The target is a Nudix hydrolase domain-containing protein from Kyrpidia, possibly a single domain of it. The site combines strands, which offer aromatic and charged side chains, with several neighboring loops. The binder is a helical minibinder of 77 residues.

Target sequence: MSNRPEEWERGGDRVETRDQDVWLGVAGRLERKGKILVVKRTYGPTRGLWTLPGGFVHGGETLEEAVAREIQEETGCRGEATGIIAVRSGVLRNGKHDTLIVLTLKDMDPNIEPRPDGREISEAAFLTPEEILASPDSAEFLIASTRASAALTVQPLDLFRDYGYVSCRIYG

Starting binder: SKMEALFEFLEELKKNHPEDYDALMEIIEEIQKAKKDGDEEEFEELLSVLENMFEVFDKYYGLGFDLFDVAKKILEQ

Backbone model:
């Protein structure tokens, strides 16, 4: 059925892209003086609601790199990941798996005022947990993650350097 | 065809997710302006936004799978 150049693949057709059934994202809780950085998006299912900044994890980057990148791109703020406080694991109605890792971050430059990027993000602000919980605009997951308090932290292990990783972290 | 699939995607998005369609068309207009102005950095930044939008629509709506590259090629012309 399949042949050379495609004989090691499905059905004899060469597929240049693959349907993605498993999605991995990150979101960040960056705190400043008791407030949490939040954004409103211009498109997608949470359009117009307060959510944590975040996005998809790209190939070649760690969770920490992805969440810091998204925060900087979306708001201009700078953060360094310090732990994982939540994992959302779900299956969407269309059958796709959706995993979101929520990380806490240290604010690395508290003089930067959040600025929405104006394209994907319409608003960016620091809000107190009380403001988040009281706002009718807060997405349900933002409310749930605002109450999370325990964090998994990076373990000081260097046991995996010989297993082909260029970067490897264990949270526990 | 991939062109037919792109048109069907745009029609479906407009019908069922009109605010998302409007956001998509606004980004496309900005891409076209950046290309006309020769602003290569802006053009590449906006294409990245467009790619993110296609990923979101694929993930949540099941729409636009494998169509970003088609749209990108059209916009690069």
């Amino acid at each position: 059925m399949s042949n050379r150049p495609e004989e090691w693949e499905r059905g004899g057709d060469r597929v240049e892209t693959r349907d993605q059934d498993v999605w991995l994202g990150v979101a960040g809780r960056l705190e400043r003086k008791g407030k949490i950085l939040v954004v409103k998006r211009t498109y997608g299912p949470t359009r117009g609601l307060w959510t944590l900044p975040g996005g998809f994890v790209h190939g070649g980057e760690t969770l920490e790199e992805a969440v810091a990148r998204e925060i900087q791109e979306e708001t201009g703020c700078r953060g360094e990941a310090t732990g994982i406080i939540a994992v959302r694991s779900g299956v969407l109605r269309n059958g796709k798996h959706d995993t979101l890792i929520v990380l806490t971050l240290k604010d690395m430059d508290p003089n930067i005022e959040p600025r929405p990027d104006g394209r994907e993000i319409s608003e960016a602000a620091f809000l107190t947990p009380e403001e988040i919980l009281a706002s009718p605009d807060s997405a349900e997951f933002l409310i749930a993650s605002t109450r999370a308090s325990a964090a998994l932290t990076v373990q000081p292990l260097d046991l995996f350097r010989d297993y082909g990783y260029v970067s490897c972290r264990i949270y526990g | 065809s991939k062109m037919e699939a792109l048109f069907e995607f745009l029609e479906e998005l407009k019908k069922n997710h009109p605010e998302d369609y409007d956001a998509l068309m606004e980004i496309i207009e900005e891409i076209q302006k950046a290309k006309k102005d020769g602003d290569e950095e802006e053009f590449e930044e906006l294409l990245s936004v467009l790619e993110n939008m296609f990923e979101v629509f694929d993930k949540y709506y099941g729409l636009g799978f494998d169509l970003f590259d088609v749209a990108k090629k059209i916009l690069e012309q």

The target's strands contribute Trp23, Phe56, Leu92, Lys96 and Asp98, and its loops add Tyr43, Gly44, Pro45, Arg47, Asn94, Arg119 and Glu120. The starting binder, which is the first lead, meets them mostly through its second and third helices. All structures and outcomes here are computed predictions, and real binding may differ.

## Mutant 1

With V49R, M53L and F65I, predicted binding is sharply reduced. In the starting binder, Val49 touches the target's Glu120, Met53 lies against its Tyr43, and Phe65 meets its Arg18 and Asp19. The mutant cannot be placed reliably on the target, so its contacts are unknown and no single swap can be blamed.

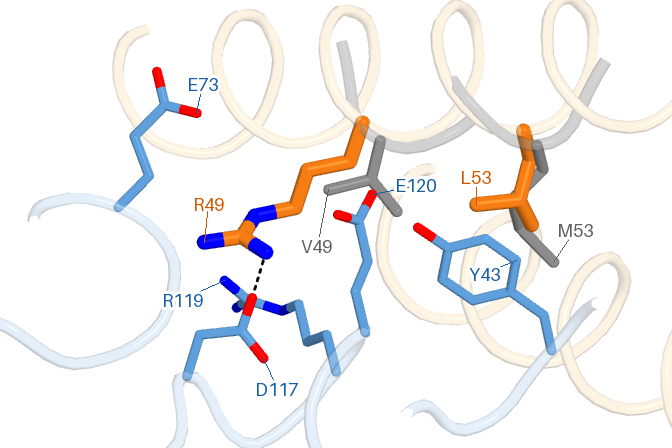
V49R and M53L near the target's Tyr43, Arg119 and Glu120, with old side chains in gray, new ones in orange and target residues in blue. Only one of the repeated predictions is pictured each time, with dashes for its possible hydrogen bonds; some don't hold up in repeat predictions, and the text doesn't count them.

## Mutant 2

E42L, F57V and D69F make the modelled interaction much weaker. Leucine cannot keep the salt bridge from binder position 42 to the target's Arg119, and valine does not reach the target's Tyr43 as Phe57 does. The binder's new Phe69 finds the target's Thr17, apparently a poor trade for a charge pair and an aromatic contact.

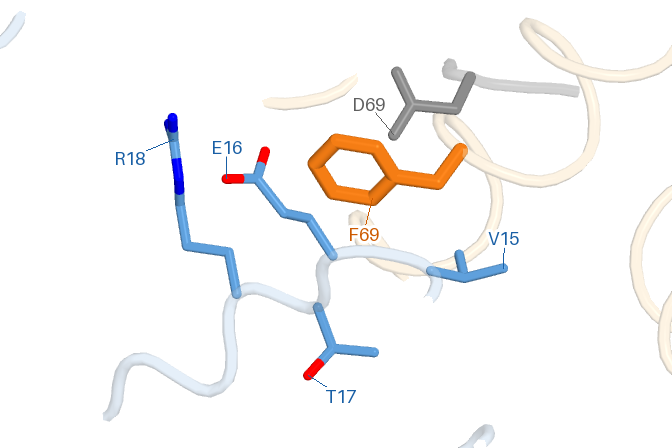
D69F beside the target's Val15, Glu16, Thr17 and Arg18.

## Mutant 3

Computed binding goes down steeply with E45V, V49H and D66S. The binder loses the salt bridge from Glu45 to the target's Arg119, and Ser66 only grazes the target's Asp19, whereas Asp66 rests on its Thr17. His49 reaches both Arg119 and Glu120 on the target, but this wider contact does not rescue the set.

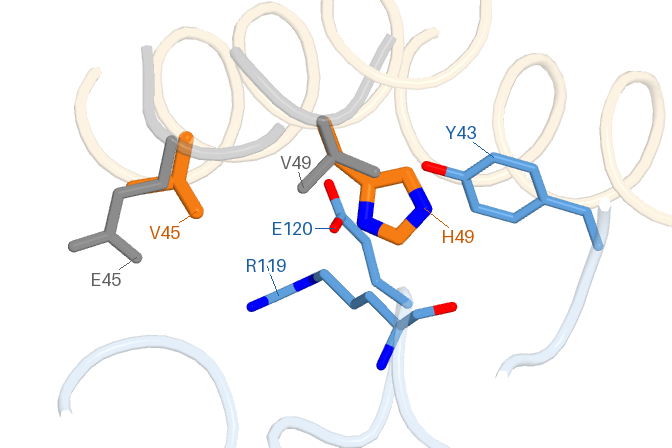
V49H and E45V with the target's Tyr43, Arg119 and Glu120.

## Mutant 4

The combination of D20E, V56F and D58Q is computed to be strongly unfavorable. The binder's Glu20 keeps the hydrogen bond to the backbone of the target's Gly44, while neutral Gln58 gives up the salt bridge to the target's Lys96. Phenylalanine at binder position 56 adds contact with the target's Pro45, but the binder's Phe57 leaves the target's Tyr43, which may reflect crowding.

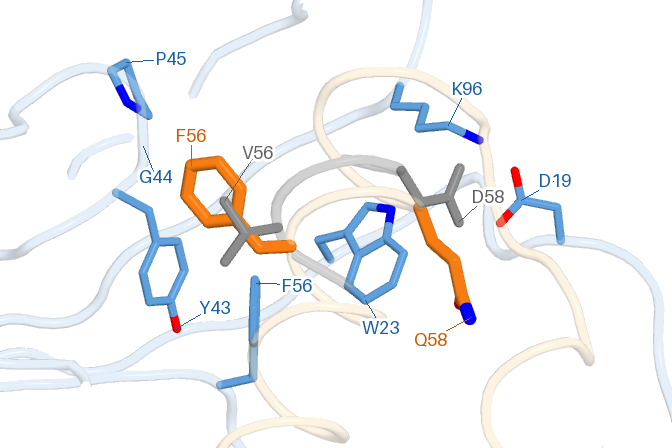
V56F and D58Q among the target's Trp23, Tyr43, Pro45, Phe56 and Lys96.

## Mutant 5

With A23Y, L46A and E55K, the modelled interaction gets stronger. The binder's Ala23 scarcely reaches the target, whereas tyrosine there lies against the target's Thr42, Tyr43 and Arg119 and hydrogen-bonds to the Arg119 backbone. Binder Ala46 largely gives up Arg119, Glu45 loses its salt bridge to it, and Lys55 keeps the contacts with the target's Trp23 and Phe56. The tyrosine is the likeliest source of the gain, though it is not tested alone. All three swaps carry forward into the current lead.

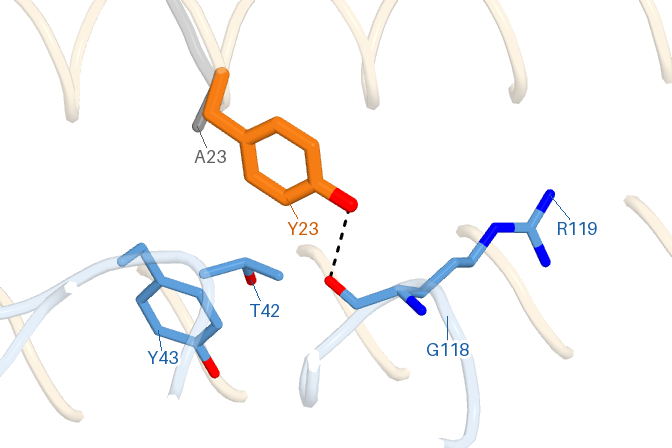
A23Y by the target's Thr42, Tyr43 and Arg119, with the old binder laid onto the new pose.

## Mutant 6

Predicted binding is reduced by S1G and M53F. Binder position 1 has no lasting contact either way. Phe53 meets the target's Tyr43 as methionine does, but the binder's Phe57 loses its own contact with that ring. A rigid aromatic group may share this space less easily than a flexible methionine.

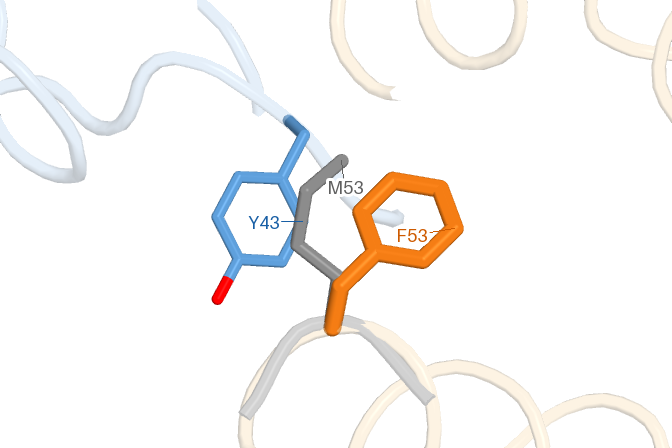
M53F next to the target's Tyr43.

## Mutant 7

A5L and Y61W leave computed binding about level. Binder position 5 stays off the interface. Trp61 settles against the target's Gly44 and Pro45, which Tyr61 only brushes, yet the added contact brings no clear gain. The current lead stays as it is.

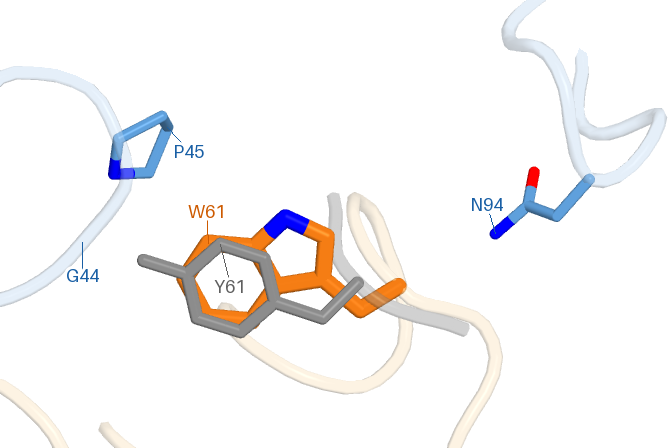
Y61W near the target's Gly44, Pro45 and Asn94.

## Mutant 8

The modelled interaction gets weaker with A5V, E19R and Y23L. The binder's Leu23 still touches the target's Thr42 and Tyr43, but it lacks a hydroxyl and loses both the contact and the hydrogen bond with Arg119. The binder's Arg19 puts a positive charge beside the target's Arg47, where glutamate is complementary. Either could explain the drop, which comes despite a new contact between binder Val5 and the target's Val15.

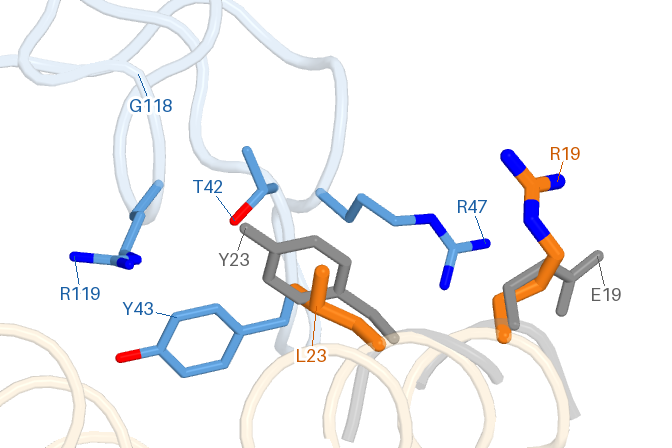
Y23L and E19R with the target's Thr42, Tyr43, Arg47 and Arg119.

## Mutant 9

E30D, E42R and M53F send computed binding far down. The binder's shorter Asp30 still pairs with the target's Arg119, but Arg42 replaces a salt bridge to that residue with a like charge. As before, binder Phe53 comes with the loss of contact between Phe57 and the target's Tyr43. The fall is larger than in mutant 6, which suggests that the charge reversal adds a cost.

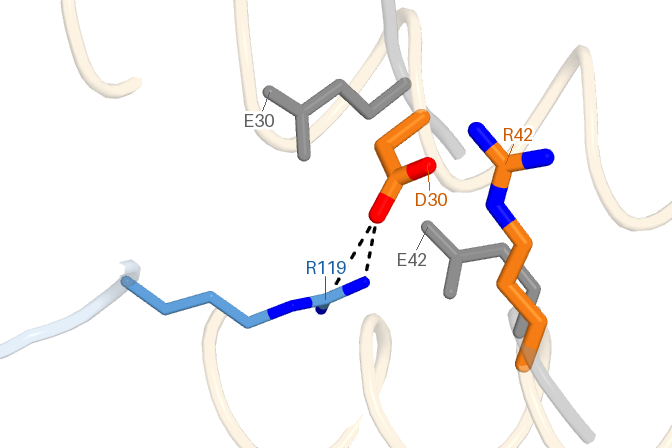
E30D and E42R around the target's Arg119.

## Mutant 10

Together, M53W and Y61F are computed to be highly unfavorable. The binder's Trp53 keeps contact with the target's Tyr43, but Phe57 again loses it. Binder Phe61 meets the target's Arg4, Pro5 and Trp8, in place of the light touch of Tyr61 on Gly44 and Pro45. Disturbed packing around Tyr43 is a plausible cause, though the two swaps cannot be separated.

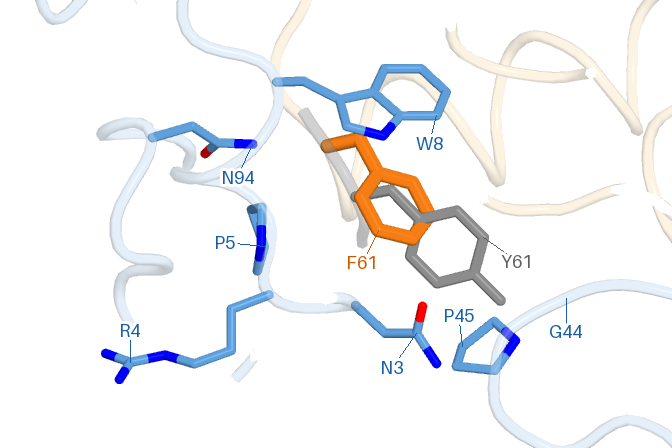
Y61F with the target's Arg4, Pro5, Trp8, Gly44 and Pro45.

## Mutant 11

Predicted binding is essentially unchanged by E19P, I27V and D58A. The binder's Pro19 still touches the target's Arg47, Val27 falls short of its Arg119, and Ala58 trades the salt bridge to its Lys96 for contact with its Trp23. Elsewhere, binder Glu45 regains its salt bridge to Arg119 and Tyr61 hydrogen-bonds to the target's Gly44 backbone. Such gains may offset the losses, and the swaps are not kept.

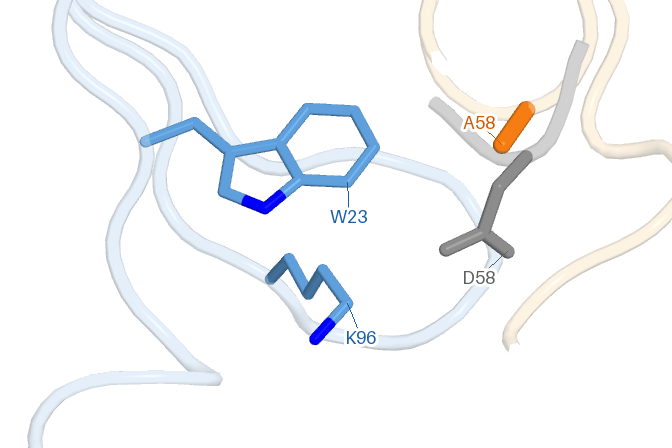
D58A beside the target's Trp23 and Lys96.

## Mutant 12

With N52V, G62L and F65V, computed binding goes down. The binder's Asn52 hydrogen-bonds to the target's Glu120, which a valine side chain cannot do. Binder Leu62 gains contact with the target's Arg93 and Asn94, while the backbone of Lys59 loses its hydrogen bond to Asn94. Binder position 65 has no lasting contact before or after, so the lost polar bonds are the more visible suspects.

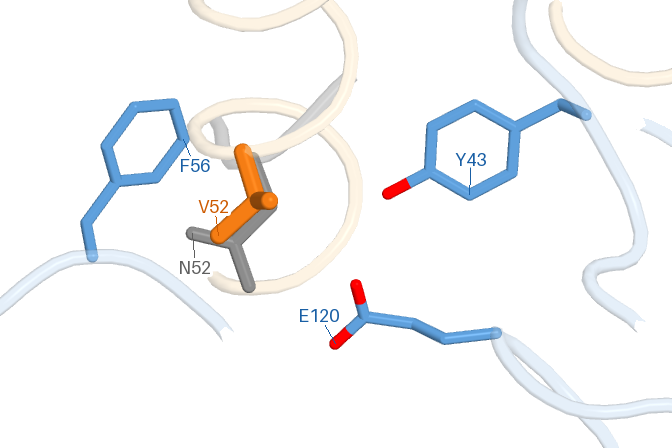
N52V near the target's Tyr43, Phe56 and Glu120.

## Mutant 13

E42D and D66G improve predicted binding. The binder's Asp42 keeps the salt bridge to the target's Arg119 with a shorter side chain, and loop position 66 has no stable target contact as either residue. Binder Tyr60 regains contact with the target's Leu92. Glycine might let the loop relax, but the contacts do not clearly explain the gain. Both swaps join the current lead.

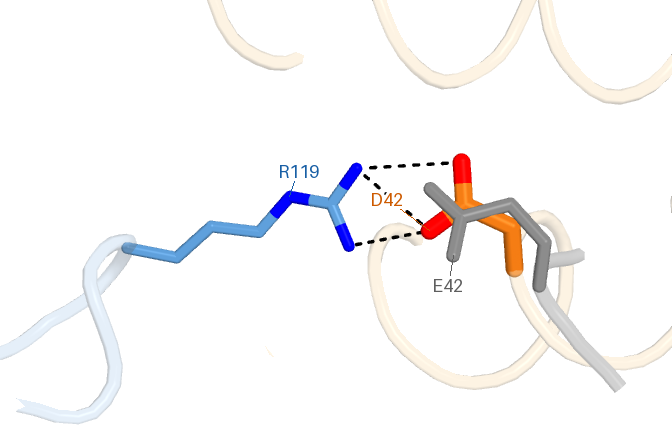
E42D facing the target's Arg119.

## Mutant 14

The modelled interaction holds steady with D42E and K59V. Either acid at binder position 42 pairs with the target's Arg119. Binder Val59 keeps the target's Trp23 and Phe56 but loses Leu92 and the salt bridge to Asp98, while also removing a like charge near the target's Arg88. A new hydrogen bond from binder Tyr60 to Asp98 may compensate. Neither swap is carried forward.

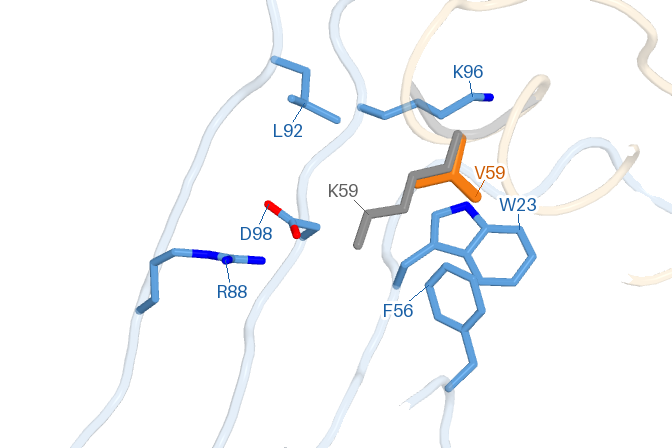
K59V among the target's Trp23, Phe56, Arg88, Leu92 and Asp98.

## Mutant 15

Predicted binding is reduced with V56A and Y60A. The binder's Ala56 keeps the target's Tyr43 but no longer reaches the target's Phe56, and Ala60 keeps the target's Pro45 but loses its Leu92. The backbone hydrogen bond from binder Lys59 to the target's Asn94 also goes. The small side chains probably leave this hydrophobic patch underfilled.

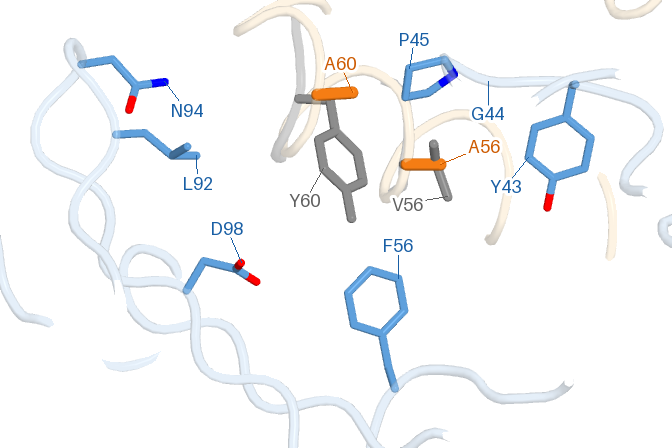
Y60A and V56A with the target's Tyr43, Pro45, Phe56 and Leu92.

## Mutant 16

E12K, E26K and K59L make little difference to computed binding. Binder positions 12 and 26 remain off the interface. Leu59 covers the target's Trp23, Phe56, Leu92 and Asp98 as lysine does and adds Lys96, with neither the salt bridge to Asp98 nor the repulsion from Arg88. Together with the valine result, this suggests that nonpolar contact can stand in for charge here. The current lead is retained.

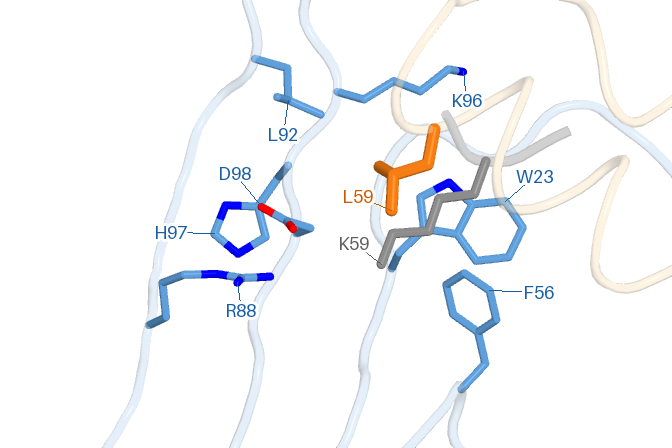
K59L among the target's Trp23, Phe56, Arg88, Leu92, Lys96 and Asp98.

## Mutant 17

M53I and K55H weaken the modelled interaction. The binder's Ile53 touches the target's Tyr43, but Phe57 once more loses that contact, so aromatic bulk at position 53 cannot be the whole explanation. Binder His55 keeps the target's Phe56 and loses its Trp23. The binder's Tyr23 gains a hydrogen bond to the target's Thr42 but no longer lies against Arg119.

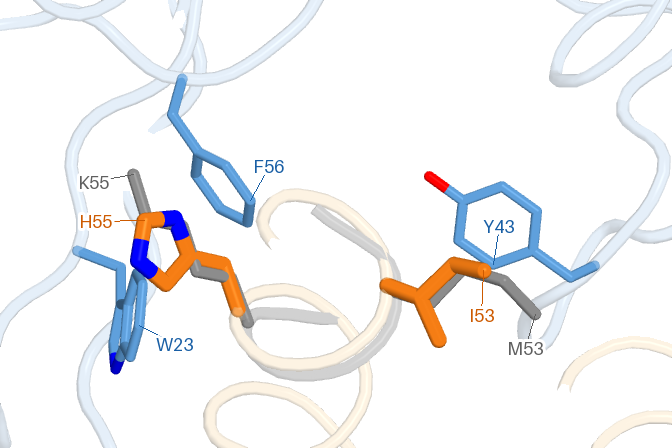
K55H and M53I by the target's Trp23, Tyr43 and Phe56.

## The final design

The best design is mutant 13, which carries A23Y, E42D, L46A, E55K and D66G. Its predicted binding is greatly improved over the start, and its interface is modelled with confidence.

Final binder: SKMEALFEFLEELKKNHPEDYDYLMEIIEEIQKAKKDGDEEDFEEALSVLENMFKVFDKYYGLGFGLFDVAKKILEQ

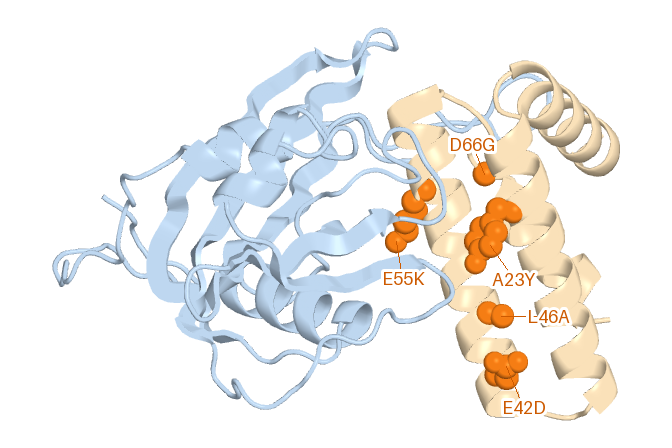
The whole final complex, with the target in pale blue, the binder in pale orange and side chains that differ from the start as orange spheres.

## What this target wants

The predictions favor a binder that surrounds the target's Tyr43 with Tyr23, Met53, Val56 and Phe57. Tyrosine suits binder position 23 because it offers both a ring and a hydrogen bond to the target's Arg119 backbone. Methionine looks preferable at 53: every mutant with leucine, isoleucine, phenylalanine or tryptophan there has lower predicted binding, although each carries other swaps too.

Around this core, the models favor acids at binder positions 30 and 42 for the target's Arg119, acids at 19 and 20 for its Arg47, and a hydrogen-bond donor such as Asn52 for its Glu120. Over the target's strands, binder Lys55 and Lys59 cover Trp23 and Phe56, and Tyr60 spans Pro45 and Leu92. Position 59 also accepts leucine or valine, and the salt bridge from binder Asp58 appears dispensable when other contacts form.

The predictions argue against positive charges facing the target's Arg47 or Arg119, against shrinking binder positions 56 and 60 together, and against swaps that draw the binder's Phe57 away from Tyr43. Extra contacts at the rim, through binder positions 61, 62 or 69, bring no computed gain in the combinations tried.